Side-chain swaps in a minibinder against a FecR domain protein

The target is a FecR protein domain-containing protein from Candidatus Accumulibacter.

Target sequence: MFRTGMHNTIPVTVAKGVFCLFLLHTGTARAAEPGAPGAPIWGAQVKVSRGVVSIERDGQRYPGIVGARLKEKDVIQTGGNGSVGIMFNDNSTLSLGPDAEVLLQRYAYDSTTYMGAFDAYIKRGTVSVQAGNIAKQAPEAMRMVTPKAEVTGTAKNYVVSVGE

Starting binder sequence: MKVHIKLDDNSIKITDDADDGTIEVPLFEDIDDDGSREIDIDDDEFDYESDNGYKIEFRRDDDGDLNVTISKDGEVILKLKLFLFQ

The predicted pose of the binder on its target:
């Protein structure tokens, strides 16, 4: 249970033993490694990084450099000279300007069904949002939340700025 | 609670009156009005419609939140819920 992370595919297997094993082999393109206990289920990757960028996960802080992977519950922060571009598995992107803080409250994406959820909390800073397949499939499934607002929809891109 | 809307040729910008948050929607088609305009929203309901099919609707719900729907030619492109800006 804990070993799989949340990708999606596992609980169905028993009633259709051979079938479910079959489906696990075919349907879990994102389930990184069946049989790899505790493997994280990555949802995103840093594609561009400038200045000070950090990722906080489970109380630990990591540099947010190009190639760094991200998953649900990660906090991404940029410093006064920082910026970061993040591409998600569903082709959504978030680009953070300086002095930003974003919590990935929820991220799950099943590339075989195109179902997913993308909830991000923007605590401060400026974030450019480009919608991907999650929002295209179900606009309400991609939510950008700030202390004062919640944004959903089919718009291909928009910018949210949160002050103090 | 006031909401300020700025309509530019290529974007819609929504700001509260405390200026502590901004949502900007870039447009691929210009709004078919004569350049930029600014609209302050005091009421529980407000509708704006451009000549080229953009519509912005403001509706206050039972929780006191302000719901904003932006559409183009009848298709919703963005929804916002502005929380309790008491």
């Amino acid at each position: 249970m804990f070993r799989t992370g949340m990708h999606n595919t596992i609980p169905v297997t028993v009633a259709k033993g051979v079938f479910c094993l079959f489906l696990l082999h075919t349907g879990t393109a994102r389930a990184a490694e069946p049989g790899a206990p505790g493997a994280p289920i990555w949802g995103a990757q840093v594609k561009v990084s400038r200045g000070v960028v950090s990722i906080e996960r489970d109380g630990q802080r990591y540099p947010g450099i190009v190639g760094a992977r991200l998953k649900e519950k990660d906090v991404i922060q940029t410093g006064g000279n920082g910026s970061v571009g993040i591409m998600f598995n569903d082709n959504s992107t978030l680009s953070l300007g300086p002095d930003a803080e974003v919590l990935l409250q929820r991220y799950a994406y099943d590339s075989t069904t195109y179902m997913g959820a993308f909830d991000a909390y923007i605590k401060r800073g400026t974030v450019s949002v480009q919608a991907g397949n999650i929002a295209k499939q179900a606009p309400e499934a991609m939510r950008m939340v700030t202390p004062k607002a919640e944004v959903t929809g089919t718009a291909k891109n928009y910018v949210v700025s949160v002050g103090e | 609670m006031k909401v300020h809307i700025k309509l530019d040729d290529n974007s819609i910008k929504i700001t509260d009156d405390a200026d502590d948050g901004t949502i900007e929607v870039p447009l691929f088609e210009d709004i078919d009005d004569d350049g930029s305009r600014e609209i302050d929203i005091d009421d529980d309901e407000f509708d704006y419609e451009s000549d080229n099919g953009y519509k912005i609707e403001f509706r206050r719900d039972d929780d006191g939140d302000l719901n904003v729907t932006i559409s183009k030619d009848g298709e919703v492109i963005l929804k916002l819920k502005l929380f309790l800006f008491q």

All structures and binding effects described here are predicted by computer rather than measured in a laboratory.

Does the binder's L7I mutant gain or lose affinity relative to the starting design? Neither, by prediction. Position 7 lies in the binder's first strand, where neither leucine nor isoleucine makes lasting contact with the target. The starting design remains the current lead.

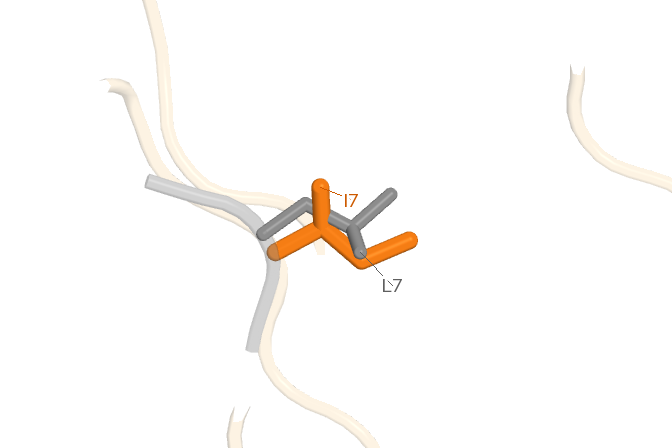
L7I, with the old side chain gray and the new one orange; target residues, blue in these close-ups, are too distant to appear here. The close-ups each come from a single predicted structure, whose polar contacts are dashed; only those that persist from model to model count as bonds in the text.

How would F28A/F83I change the interaction with the target? It likely wouldn't. The binder's Phe28 rests against target Lys156, a contact alanine gives up. In a binder loop, Ile83 keeps Phe83's backbone hydrogen bond and packing with target Lys148 but lets go of Ala149 and Glu150. Neither ring seems essential in this design, and the current lead stands.

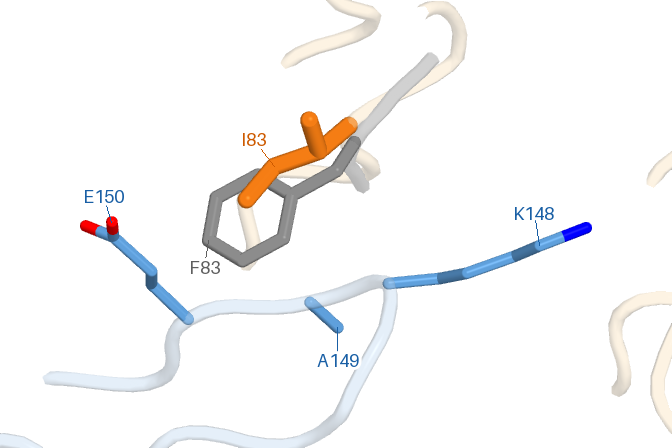
F83I beside target Lys148, Ala149 and Glu150, with the old binder overlaid on the new pose.

Does F83H/F85W make this a weaker binder? Not weaker, just equivalent in the model. The binder's His83 reproduces phenylalanine's backbone bond and its packing along target Lys148 to Glu150, while loop position 85 stays unengaged with either ring. Neither swap is kept.

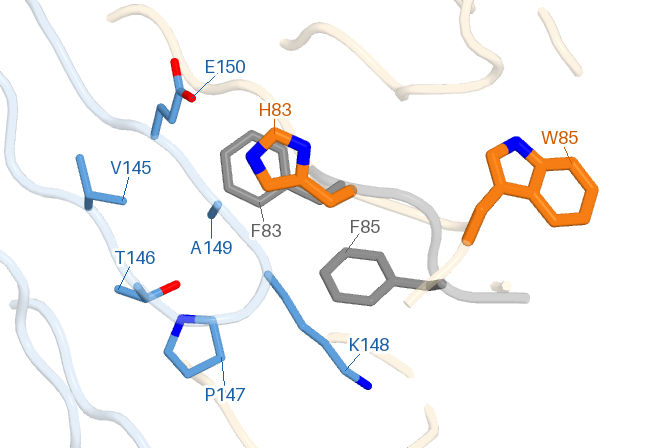
F83H/F85W with the target stretch from Val145 to Glu150.

What does L78D do to recognition of the target? Predicted recognition suffers greatly. Leu78, in the binder's eighth strand, nestles against target Val151 and Tyr158, whereas the aspartate mutant cannot be placed reliably on the target. Burying a charge against this hydrophobic patch is probably too costly. Leucine stays.

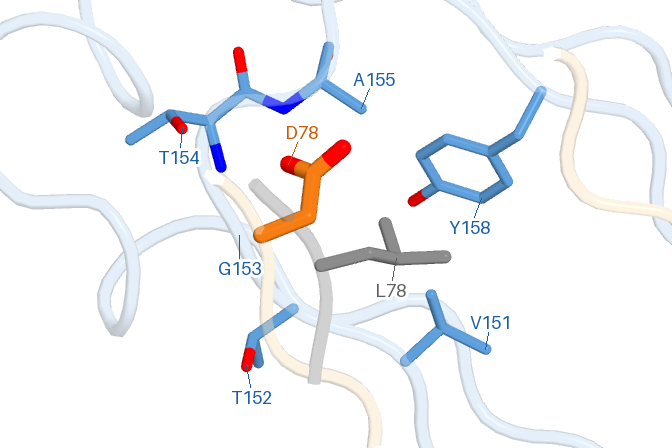
L78D overlaid on the earlier design's pose, near target Val151, Ala155 and Tyr158.

Does the G21S/T22F mutant gain or lose affinity against the current lead? It gains predicted affinity. In the binder's third strand, Gly21 only grazes the target, while Ser21 hydrogen-bonds to the backbone of target Gly163. Phe22 keeps threonine's backbone bond to target Ser161 and adds packing against that residue and Val159. The binder's Asp19 also acquires a salt bridge to target Lys148. Covering the valine with a ring plausibly helps, though this mutant alone cannot separate the swaps. Both are carried forward.

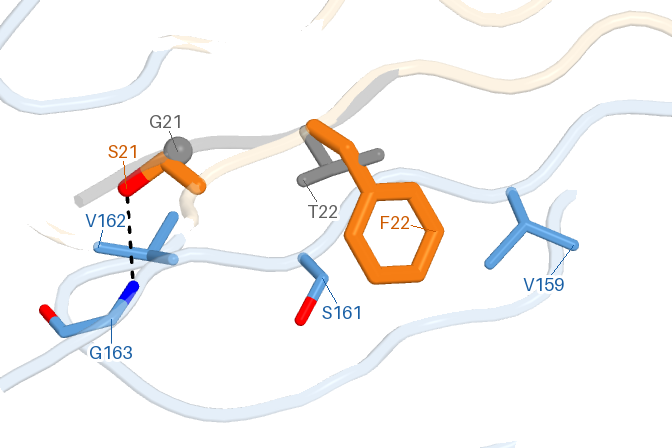
G21S/T22F with target Val159, Ser161, Val162 and Gly163.

How would L80F change the interaction? Its modelled strength would stay about the same. The binder's Leu80, in the eighth strand, touches target Val151, while Phe80 meets Val160 in a shifted pose. Other contacts disappear, including the salt bridge from binder Lys79 to target Glu140. The larger ring seems to rearrange the interface without net benefit, and it is not kept.

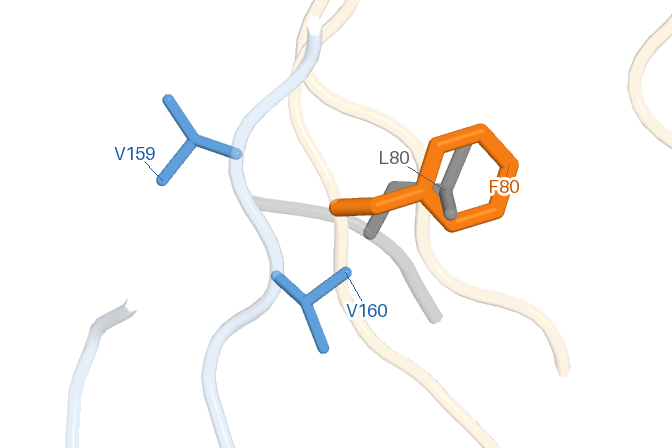
L80F near target Val159 and Val160, with the old binder overlaid on the new pose.

Does D19Q/P26A weaken binding? No, predicted binding is comparable. The binder's Pro26 leans on target Asn157, while Ala26, which has the backbone NH that proline lacks, bonds to the backbone of target Val159. Meanwhile, binder positions 16 and 19 lose their salt bridges to target Lys148, and the Phe22 ring leaves target Val159. Gains and losses may cancel, and the current lead is unchanged.

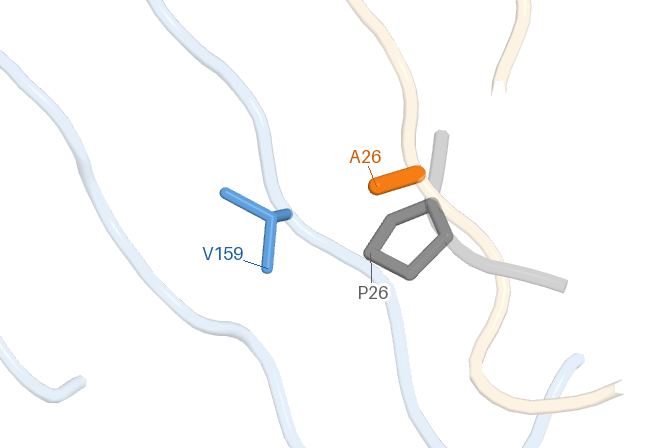
P26A beside target Val159, with the old binder overlaid on the new pose.

How does D19E/F22Y affect recognition? It looks essentially the same in the prediction. The binder's Tyr22 retains phenylalanine's contacts with target Val159 and Ser161, suggesting that either ring serves. In the neighbouring loop, Glu19 lies against target Lys148 without aspartate's salt bridge. Neither swap is adopted.

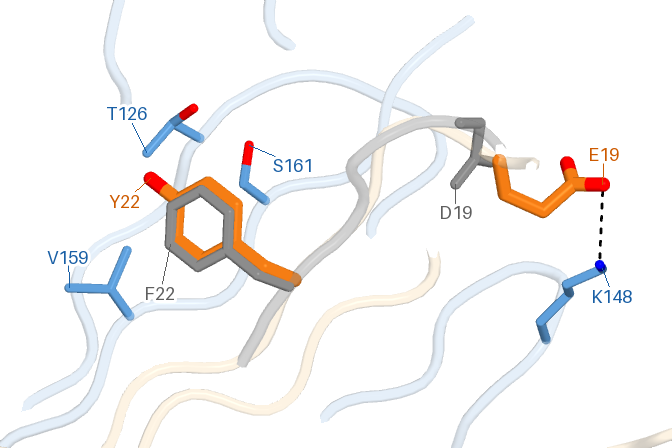
D19E/F22Y with target Lys148, Val159 and Ser161, the old binder overlaid on the new pose.

Does the S21G/L27V mutant gain or lose affinity? It is predicted to gain. The restored binder Gly21 gives up serine's hydrogen bond to target Gly163, and position 27, in the same strand, has no persistent target contact before or after. Elsewhere, binder Asp19 and Ile77 gain packing with target Gly163 and Ala155 respectively, while binder Phe28 leaves target Lys156. These contacts do not clearly explain the gain or show which swap causes it. This mutant becomes the current lead.

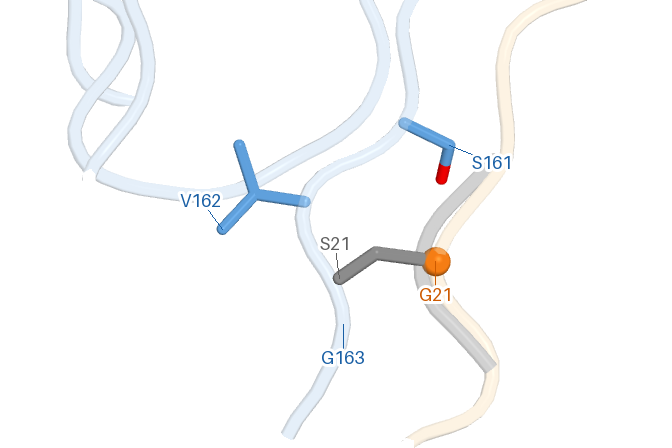
S21G with target Ser161, Val162 and Gly163.

How would F22T change the interaction? It would weaken it sharply, according to the model. The binder's Thr22 preserves the backbone bond to target Ser161 but loses the ring's packing there and on Val159. Binder Asp19 and Ile77 also lose contacts. This reversal isolates position 22 and suggests that the ring matters greatly in this pose. Phe22 stays.

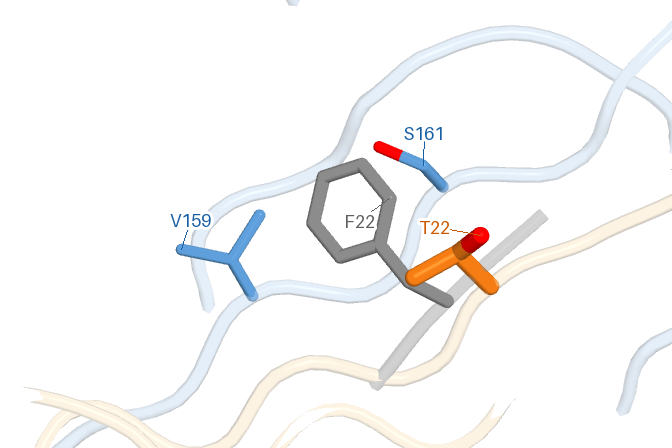
F22T beside target Val159 and Ser161.

Does V76E/K79E make a weaker binder? Yes, it is predicted to be weaker. In the binder's eighth strand, Val76 only brushes target Thr154, while Glu76 hydrogen-bonds to it through its own backbone. Glu79 keeps lysine's backbone bond to target Thr152 but loses the salt bridge to Glu140. Added negative charge near that acidic target residue may be the cause, although neither swap is tested alone. Both are dropped.

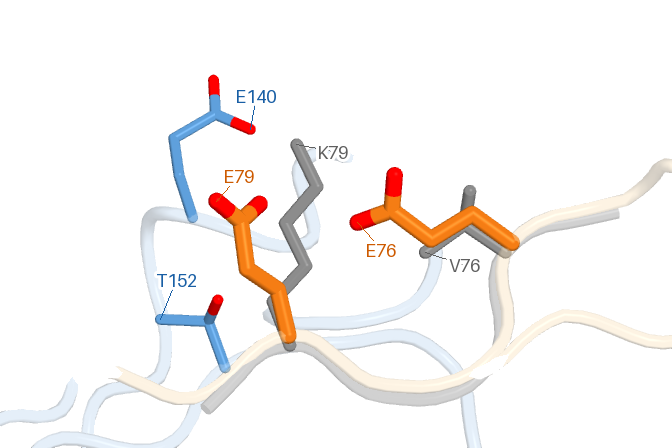
V76E/K79E with target Glu140 and Thr152.

What is the effect of P26V on recognition? Predicted recognition improves greatly. The binder's Val26 trades proline's packing against target Asn157 for a backbone bond to Val159. The third strand now pairs in a shifted register, with binder Phe22 leaving target Val159 and bonding to the backbone of Gly163. Binder Asp20 takes over from Asp19 in bridging to target Lys148.

Freeing the backbone NH is probably only part of the reason, since alanine makes the same bond in D19Q/P26A without a gain. Valine's preference for strands may help, or D19Q may have masked a benefit. P26V joins the current lead.

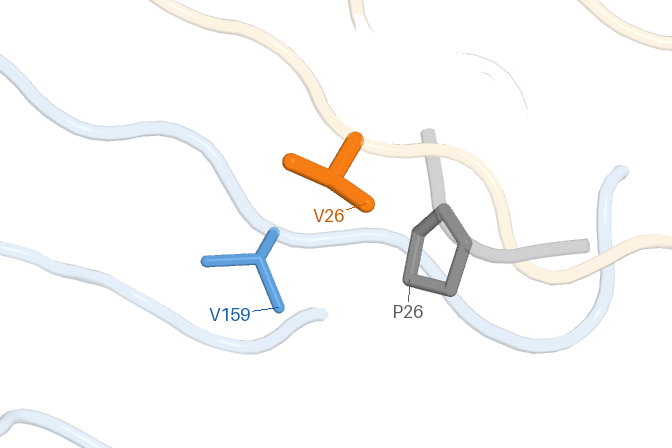
P26V beside target Val159, with the old binder overlaid on the new pose.

Does the V25I/F28S mutant gain or lose affinity? It loses a great deal of predicted affinity. Binder position 25 only skims the target with either residue. Phe28, however, now bonds to the backbone of target Asn157 and lies against Asn157 and Val159, and Ser28 holds none of these contacts. The binder's Asp20 salt bridge also goes. The ring, dispensable earlier, may matter in the new register, though Ile25 could share the blame. The current lead stands.

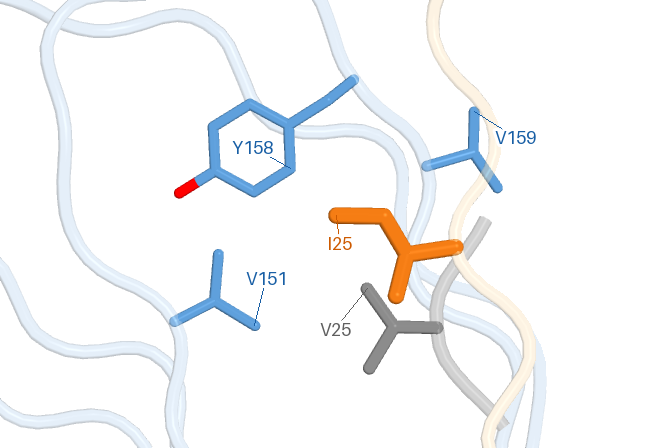
V25I near target Val151, Tyr158 and Val159, with the old binder overlaid on the new pose.

How would K81F change the interaction? Little change is expected. Binder position 81 holds target Glu150 through a backbone bond that either residue can make, and the loss of binder Phe83's packing against that glutamate seems to cost little. Lys81 stays.

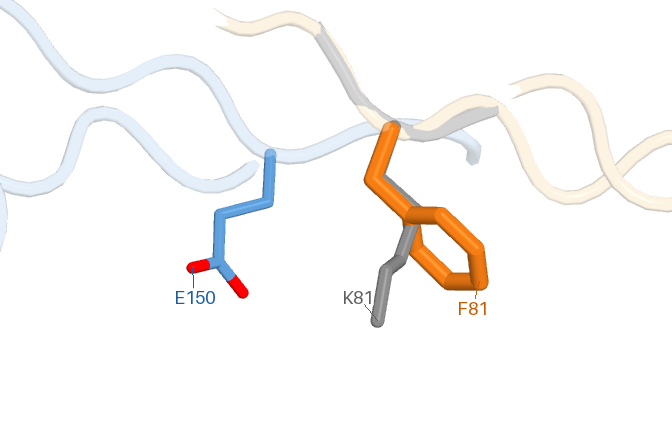
K81F beside target Glu150.

Does F22S weaken the binder? Not in the prediction, where it is roughly equivalent. The binder's Ser22 keeps the backbone bond to target Gly163 while shedding the ring's packing there and on Ser161. The contrast with F22T probably reflects the register shift, after which the ring no longer covers target Val159. The swap is not kept.

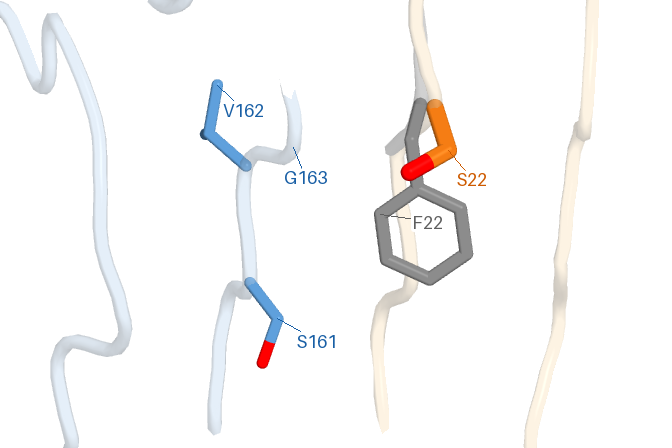
F22S with target Ser161, Val162 and Gly163.

The best design overall carries T22F/P26V/L27V, with position 21 back at glycine. It has a confidently modelled interface and is predicted to bind far better than the starting design.

Final binder sequence: MKVHIKLDDNSIKITDDADDGFIEVVVFEDIDDDGSREIDIDDDEFDYESDNGYKIEFRRDDDGDLNVTISKDGEVILKLKLFLFQ

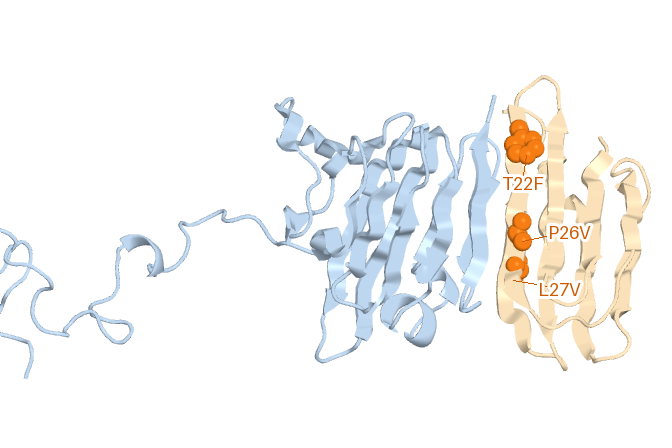
The final complex, with the target pale blue, the binder pale orange and the side chains changed by T22F/P26V/L27V as orange spheres.

The predictions favor a binder that pairs backbone to backbone with two stretches of this target. Binder positions 22, 24, 26 and 28 run along target Gly163 to Asn157, and positions 77, 79, 81 and 83 along target Ala155 to Lys148. Within that frame, they favor strand-forming valine over proline at binder position 26, hydrophobic leucine at 78 against target Val151 and Tyr158, and probably an aromatic ring at 28. A ring at 22 seems valuable only when it can cover target Val159. Binder Asp16 and Asp20 complement the positive charge of target Lys148, while binder positions 80, 81 and 83 tolerate the swaps tried. The changes to avoid are an acid at 78 and, judging from paired swaps only, acids at 76 and 79 or a small polar residue at 28 alongside isoleucine at 25.